# Side-chain swaps in a minibinder for a Streptomyces TetR regulator

The target is a TetR family transcriptional regulator from Streptomyces.

Target sequence: MNTEHFLAYVDGRQIRWRLALEQCINEAGTDPRARLLAIFDALRSCAASQQGLRSFSFTHAITELAGPQDPVRAMVTTHKETLRQQMLELSEATGTPDPDLLTDQLLLVYEGAIANHAFGNVDNATDKAHTTARQLIAAASPLPLNTFLVDRDPESPLP

Starting minibinder: GEAARQYVLKELERILDALQADPASEAVYTQRAIDNLALTAFFLMRGNIKNAIKYAKAVVKDLRKAVKYEGIDQELLDSQEENLEIIKRMQ

This is the structural model for those sequences.
Amino acid sequence: MNTEHFLAYVDGRQIRWRLALEQCINEAGTDPRARLLAIFDALRSCAASQQGLRSFSFTHAITELAGPQDPVRAMVTTHKETLRQQMLELSEATGTPDPDLLTDQLLLVYEGAIANHAFGNVDNATDKAHTTARQLIAAASPLPLNTFLVDRDPESPLP
Amino acid sequence: GEAARQYVLKELERILDALQADPASEAVYTQRAIDNLALTAFFLMRGNIKNAIKYAKAVVKDLRKAVKYEGIDQELLDSQEENLEIIKRMQ
Repeated sequence: MNTEHFLAYVDGRQIRWRLALEQCINEAGTDPRARLLAIFDALRSCAASQQGLRSFSFTHAITELAGPQDPVRAMVTTHKETLRQQMLELSEATGTPDPDLLTDQLLLVYEGAIANHAFGNVDNATDKAHTTARQLIAAASPLPLNTFLVDRDPESPLP
Repeated sequence: GEAARQYVLKELERILDALQADPASEAVYTQRAIDNLALTAFFLMRGNIKNAIKYAKAVVKDLRKAVKYEGIDQELLDSQEENLEIIKRMQ
């Protein structure tokens, strides 16, 4: 096995996962909150499949054992940064006043679900991550503007 | 030695290419075998024989089921059973 063949294999695994995420996001429609939550729908579906989350365990193992200057480490880091940027764009679309915070909270939940699923120390880890993500997205979303825009007749309203 | 390691790495590359050329991409045991075969090669390239054995055993286990349920050629399983025994002797 040469280094270029190995790197192409690792890269292809990451690309296939990213395409699966994009398909789930597209299927969620146009609601920004549903599109952001679709990442966790995809993670839950992957964990429930017969294939499971083996791609993530594979990526973790090679990253942990790679030297700091190994090209595979840089490649995996680039894919992680691409995922964060995608979550950030989706978080921005929700209108949250702090999209960086929401993104980092969701990344922590995403990575935590994968790790705890692999170790078996959190039952239904990806289901619980989906619930947590839904709660974080709801809490981060702005209040509907129409709910607080009340027609003010100066002759009618009390303070 | 080095000659045995290079022989095994060449065989791992050959089998990985053969399995990836198979359009049975939805075949669970074939996909598991591909991932575990790549991990075997990764640890063997690093000289980590203990982990190479661990994942070579997983390849054989997955290929037995891939042969039984997913139409994978018995020759691929037989090749990986031989590679596992060679890797064990490197330890």

All structures and outcomes here are computed rather than measured, from predicted complexes assessed where the two proteins meet.

## L9V/R46H

Binder L9, in helix 1, shares a backbone hydrogen bond with target M1, and binder R46, in helix 2, forms a salt bridge with target D70. Swapping both is predicted to impair binding, so the starting sequence remains the working design. The variant cannot be placed reliably on the target. Histidine, shorter and mostly neutral, is probably a poor partner for D70, but either swap could be responsible.

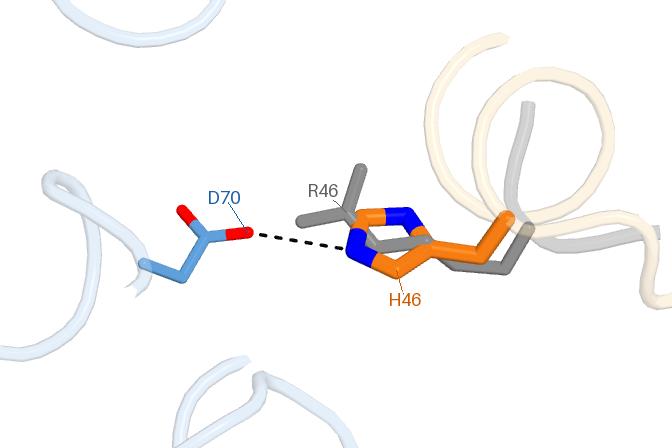
R46H beside target D70, with the old side chain gray, the new one orange and the target blue. The close-ups each come from a single predicted structure, whose polar contacts are dashed; the discussion ignores those that don't recur across predictions.

## A38F/M45E

On helix 2, A38 touches target Y9 and F58, while M45 touches target M1 and F6. The modelled interaction is essentially unchanged, and the pair is set aside. F38 additionally reaches target M1 and F6, but E45 finds no lasting partner, and binder L9 and E13 lose contacts with M1. A gain at one position may be cancelling a loss at the other.

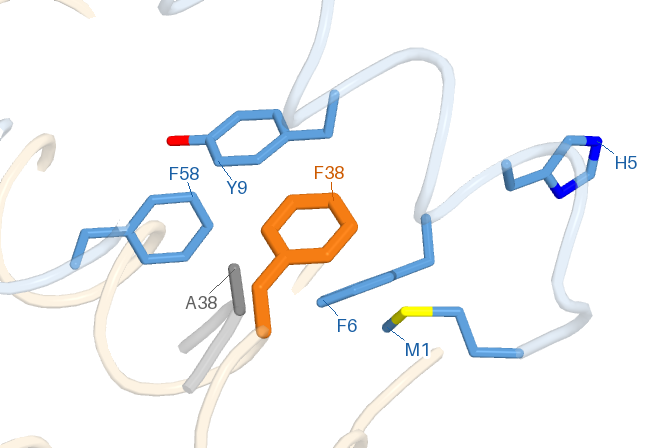
A38F among target M1, H5, F6, Y9 and F58.

## K10R

K10, in helix 1, only grazes target M1. Arginine is predicted to be harmless but no improvement, and is not kept. It stays just as peripheral, which probably explains the tolerance. Hydrogen bonds appear from binder E13 to target H5 and from the backbone of binder A27 to target Q51, without evident benefit.

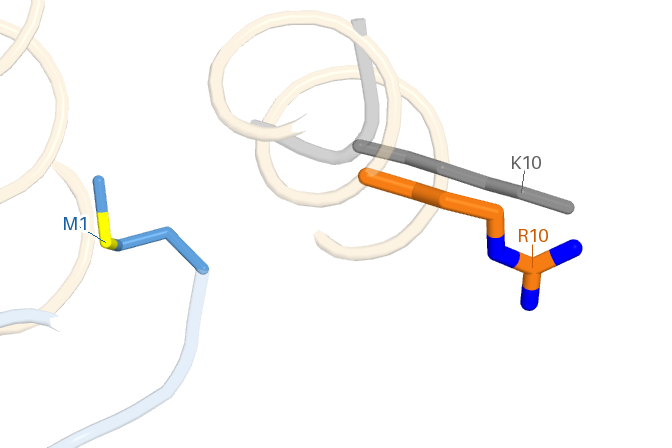
K10R near target M1.

## R32M/F43Y

Binder R32 lies against target R54, bringing two positive charges together, and F43, further along helix 2, rests on target L65. Predicted binding holds level, and the working design stands. Both new residues keep the same partners, while binder E13 bonds to target H5 and binder L16 meets target Y9. Removing the like charge seems insufficient, at least alongside F43Y.

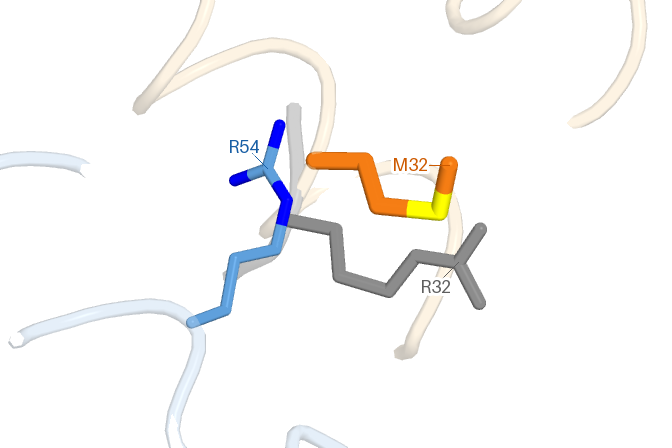
R32M beside target R54.

## L16V/A38F

L16, in helix 1, has only a glancing contact with target M1, and A38 offers just a methyl group to target Y9 and F58. The modelled interaction gets much stronger, and this variant becomes the working design.

V16 now rests on target M1, and F38 fits among target M1, H5, F6 and Y9. Binder Q31 gains a hydrogen bond to Y9, while binder M45 leaves M1. The ring plausibly fills an aromatic hollow that alanine leaves open, although the gain belongs to the pair of swaps.

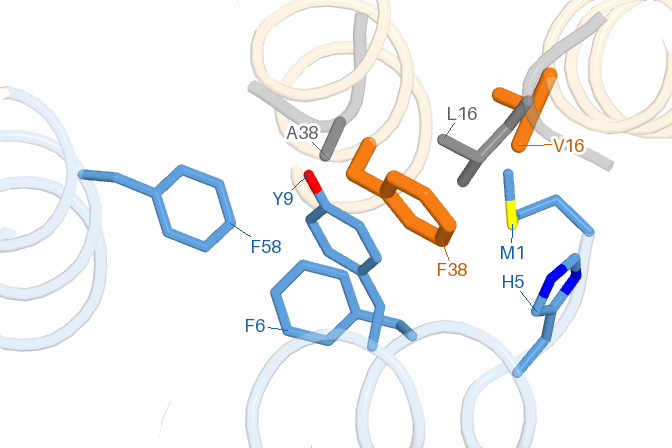
A38F and L16V with target M1, H5, F6, Y9 and F58.

## M45D

In the working design, M45 lies across target N2 and T3. Aspartate brings a predicted loss, so methionine stays. D45 merely brushes T3, suggesting that a short, charged group cannot cover the surface reached by a long, nonpolar one.

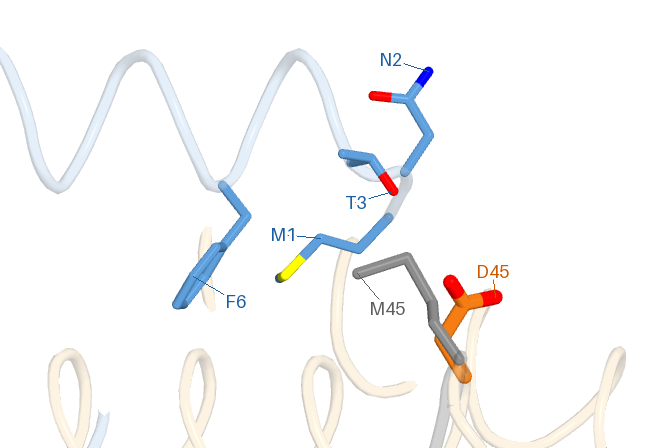
M45D with target M1, N2, T3 and F6.

## N51V

N51, in helix 3, is scarcely within reach of target L65. The swap makes no appreciable difference to predicted binding and is dropped. Valine does settle against L65, but this added nonpolar contact apparently contributes little.

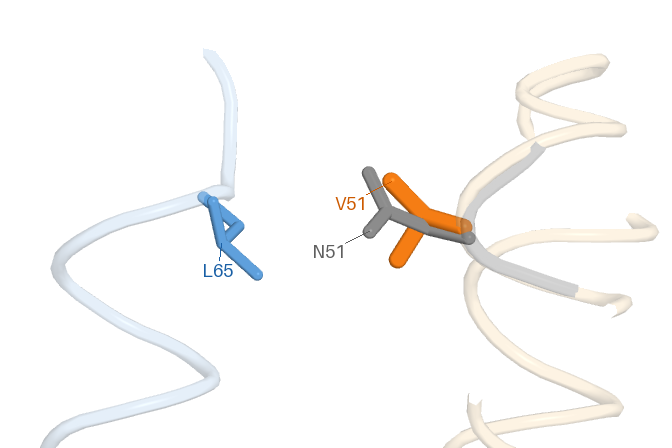
N51V beside target L65.

## V28D

V28, near the start of helix 2, sits against target Q50. Aspartate is predicted to be very harmful, and valine is retained. No dependable binding arrangement emerges, so the new contacts are unknown. One possible cause is the cost of stripping water from a carboxylate at a site that suits a nonpolar group.

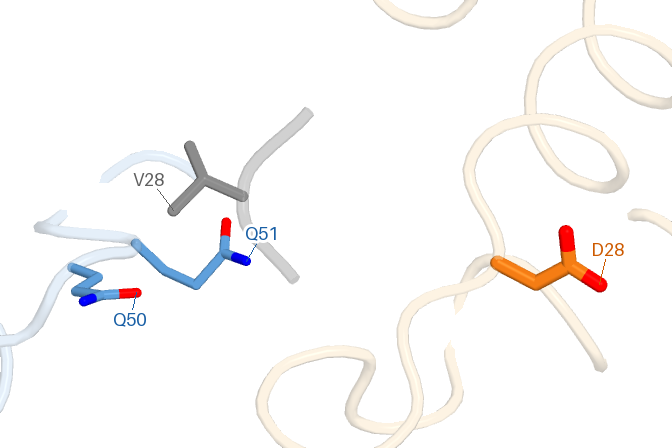
V28D with target Q50 and Q51, the variant superimposed on the earlier design's pose.

## R32D

Binder R32 still faces the like charge of target R54. Reversing the binder's charge is predicted to improve binding, and D32 joins the working design. It keeps the contact with R54 and adds a salt bridge. Elsewhere, binder L9 closes against target M1, and binder Q31 loses its hydrogen bond to target Y9. Replacing repulsion with attraction is the likely benefit, something the earlier methionine could only half accomplish.

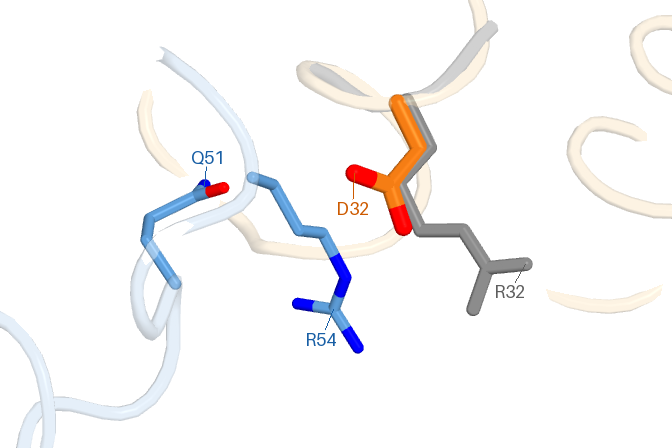
R32D with target Q51 and R54.

## I34P/A41P

Within helix 2, I34 contacts target Y9 and A41 contacts target M1. The two prolines produce a large predicted loss and are discarded. The binder's placement becomes uncertain. Proline lacks the amide hydrogen that helical bonding requires, so one or both swaps probably distort the main binding helix.

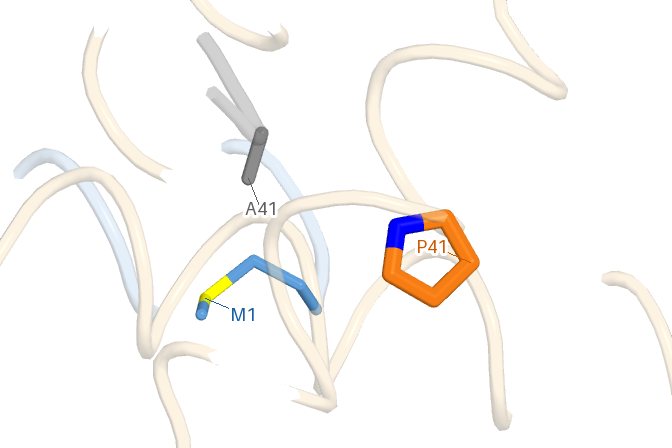
A41P near target M1, the variant superimposed on the earlier design's pose.

## E13L/D32P

E13, in helix 1, touches and hydrogen-bonds to both target M1 and H5, while binder D32 pairs with target R54. The modelled interaction gets neither stronger nor weaker, leaving the working design as it is.

L13 and P32 keep those neighbours without the polar bonds. Binder V16 regains target M1 and binder Q31 bonds again to target Y9, while binder F38 loses H5. These shifts may offset one another, and the salt bridge appears dispensable in this combination. Proline may be tolerated because position 32 lies fairly early in its helix.

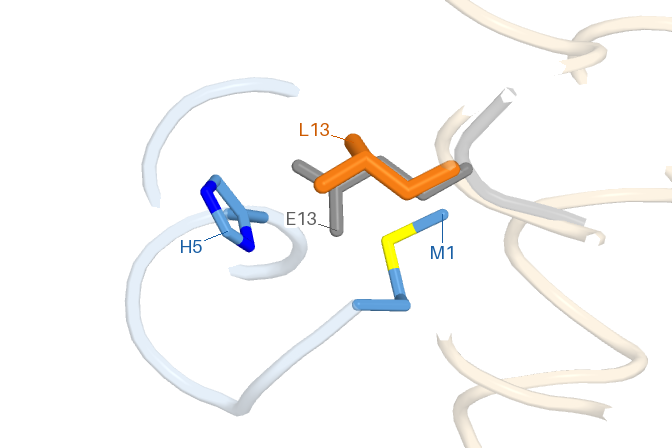
E13L beside target M1 and H5.

## F43A

The ring of binder F43 leans on target L65. Trimming it to alanine is predicted to be helpful, and the swap is carried forward. A43 has no consistent contact of its own, but binder F42, N51 and Y55 all now meet L65. The bulky ring may have been holding these neighbours away, which would also fit the lack of change with the similarly large tyrosine.

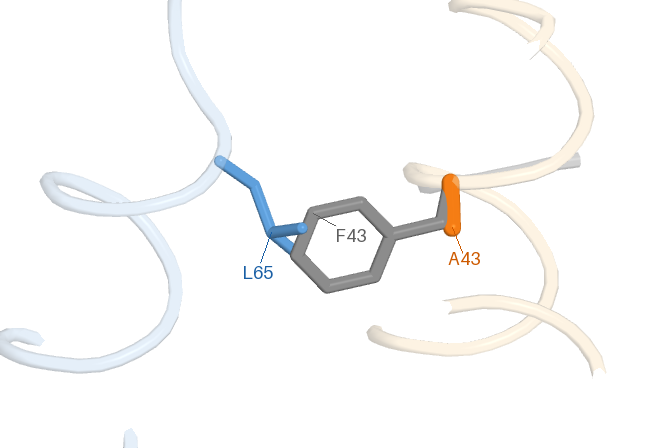
F43A beside target L65.

## M45N

Binder M45 now spans target N2, T3 and F6. With asparagine the modelled interaction gets weaker, so M45 remains. N45 only skims target M1, binder L9 loses its backbone bond to M1, and binder E13 parts from target H5. Since asparagine is neutral, charge alone is unlikely to explain the pattern here. Glutamate, aspartate and asparagine all give up contact, pointing to a need for nonpolar reach.

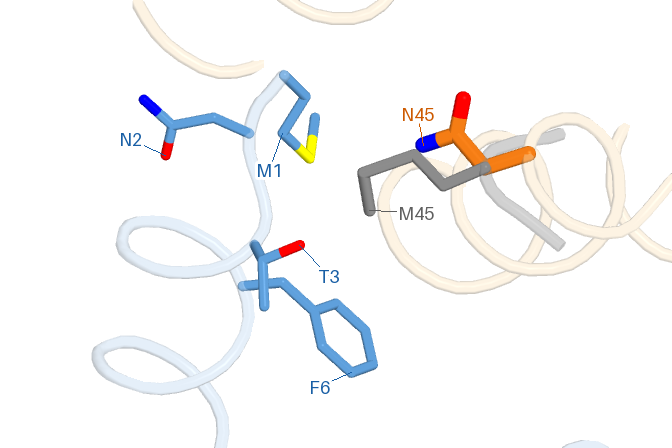
M45N with target M1, N2, T3 and F6.

## F38I

Binder F38 is surrounded by target M1, H5, F6, Y9 and F58. Isoleucine is predicted to impair binding and is not adopted. It keeps F6, Y9 and F58 but misses M1 and H5, and binder L9 and E13 lose their hydrogen bonds to that segment. New contacts from binder D17, L39 and A41 do not compensate. The longer, flat ring seems better shaped to engage the target's N-terminus.

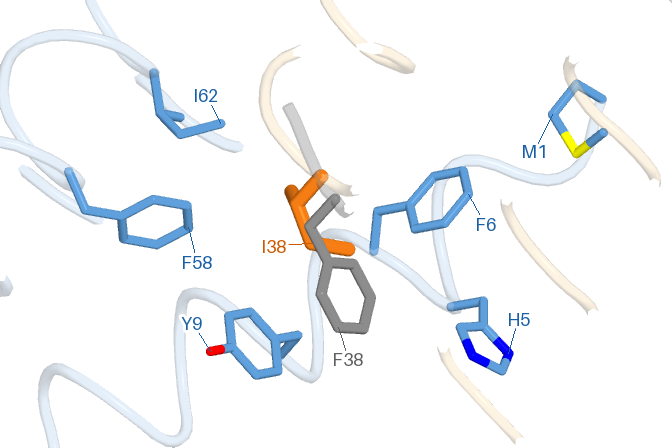
F38I among target M1, H5, F6, Y9, F58 and I62.

## F38N/F42V

Binder F38 occupies the target's aromatic cluster, and F42, a helical turn away, touches target F6, L65, A66, D70 and V72. The predicted loss is large, and both phenylalanines stay. Neither replacement holds a stable contact, and the binder adopts a different pose. The two rings probably anchor the interface together, though the share due to F42 is not isolated.

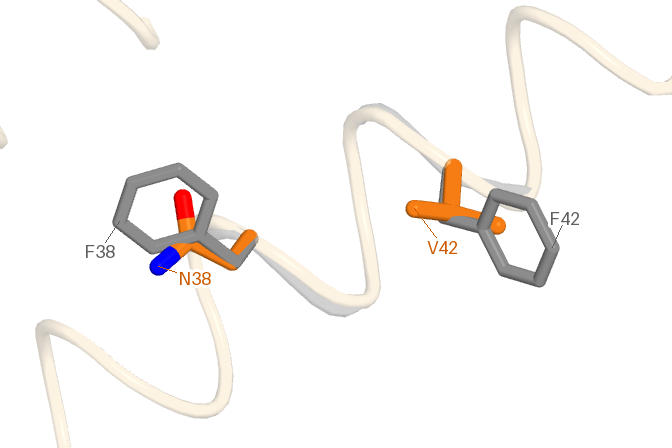
F42V and F38N, with the old binder superimposed on the new pose and no target residue close enough to draw.

## L9I/F38I

Binder L9 touches target M1 and shares a backbone hydrogen bond with it, while binder F38 bridges M1 and the target's aromatic cluster. The modelled interaction gets much weaker, and neither swap is kept.

Both isoleucines touch M1, and I38 retains target F6, Y9 and F58 but not H5. Binder E13, A41 and M45 lose packing against target H5, M1 and N2 respectively, although binder F42 gains target I62. The loss exceeds that of F38I alone, suggesting that branching near the backbone at position 9 further disturbs the fit.

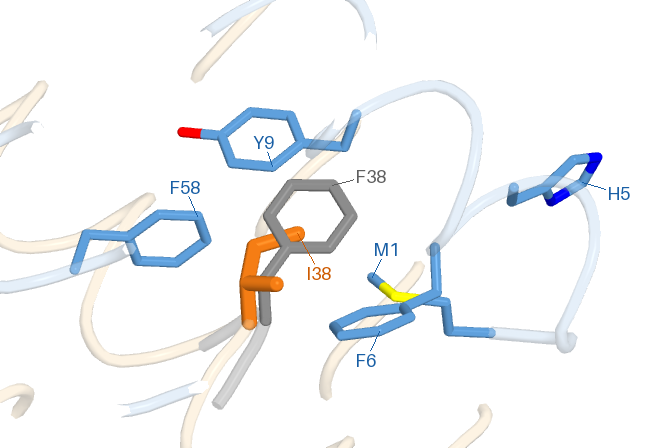
F38I with target M1, H5, F6, Y9 and F58.

## D35T

D35, in helix 2, hydrogen-bonds to target Y9, forms a salt bridge with target R13 and touches target F58. Threonine is predicted to be harmful, so aspartate is retained. T35 keeps F58 and hydrogen-bonds to R13, but the charge pairing and the bond to Y9 disappear. Binder F38 also loses F58, while binder M45 gains target M1. A carboxylate probably suits this site because it can serve both polar partners at once.

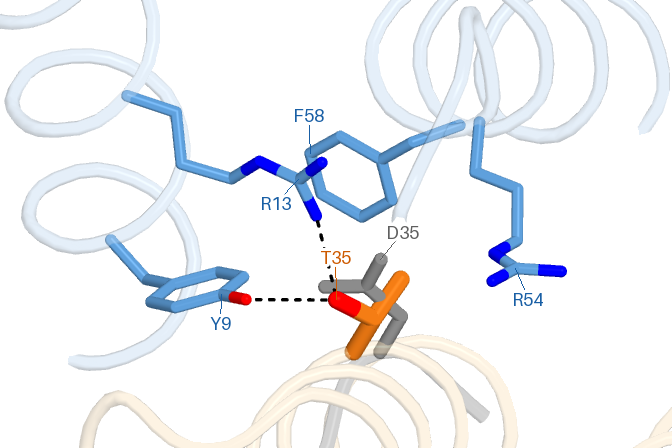
D35T with target Y9, R13, R54 and F58.

## E26K/A41I

E26, in a binder loop, makes a backbone hydrogen bond with target Q51, and binder A41 lies against target M1. Together the swaps are predicted to impair binding severely, and the working design is unchanged.

K26 has no persistent partner. I41 still touches M1, but binder L9 loses its backbone bond there and binder E13 separates from target H5. Isoleucine may crowd the target's N-terminus, or lysine may be unwelcome near target R16; this variant cannot distinguish the two.

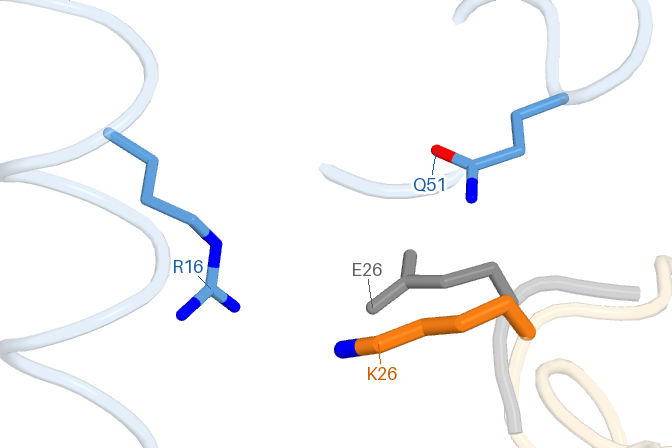
E26K with target R16 and Q51.

## The design with L16V/R32D/A38F/F43A

The best design of the series carries these four swaps, and its modelled interaction is much stronger than that of the start. Its interface is predicted with confidence.

Final sequence: GEAARQYVLKELERIVDALQADPASEAVYTQDAIDNLFLTAFALMRGNIKNAIKYAKAVVKDLRKAVKYEGIDQELLDSQEENLEIIKRMQ

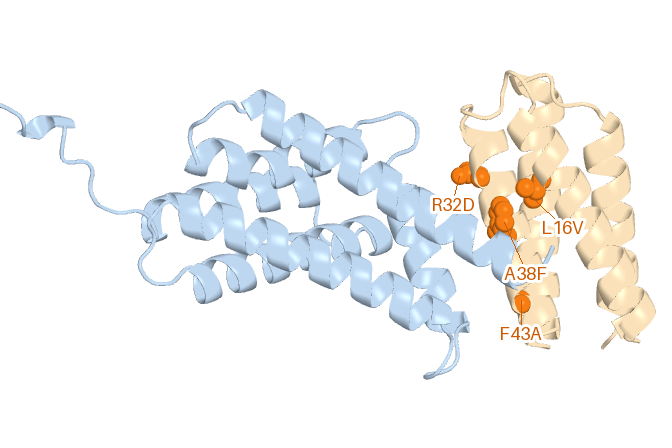
The whole final complex, with the target pale blue, the binder pale orange and the side chains that differ from the start as orange spheres.

## What the target wants from a binder

The predictions favor an intact helix 2 with a nonpolar centre. Phenylalanine at binder position 38 fits among target M1, H5, F6, Y9 and F58 better than isoleucine does. Binder F42 extends this patch toward target L65, and a long, nonpolar M45 covers target N2, T3 and F6. Position 43 does better small, apparently letting its neighbours reach L65.

Around this centre, the favored charges complement the target's: binder D35 faces target R13 and Y9, binder R46 faces target D70, and the more negotiable binder D32 faces target R54. Binder V28 suits the contact with target Q50. Binder L9, V16 and A41 surround target M1, though the evidence for them, as for F42 and R46, comes from paired swaps.

The predictions argue against short polar residues at binder position 45, aspartate at 28, losing the carboxylate at 35, and removing the rings at 38 and 42. The proline pair at 34 and 41 and the combination E26K/A41I are also best avoided. Several predicted losses coincide with a loosened hold on target M1 and H5, so the fit around the target's N-terminus is worth preserving.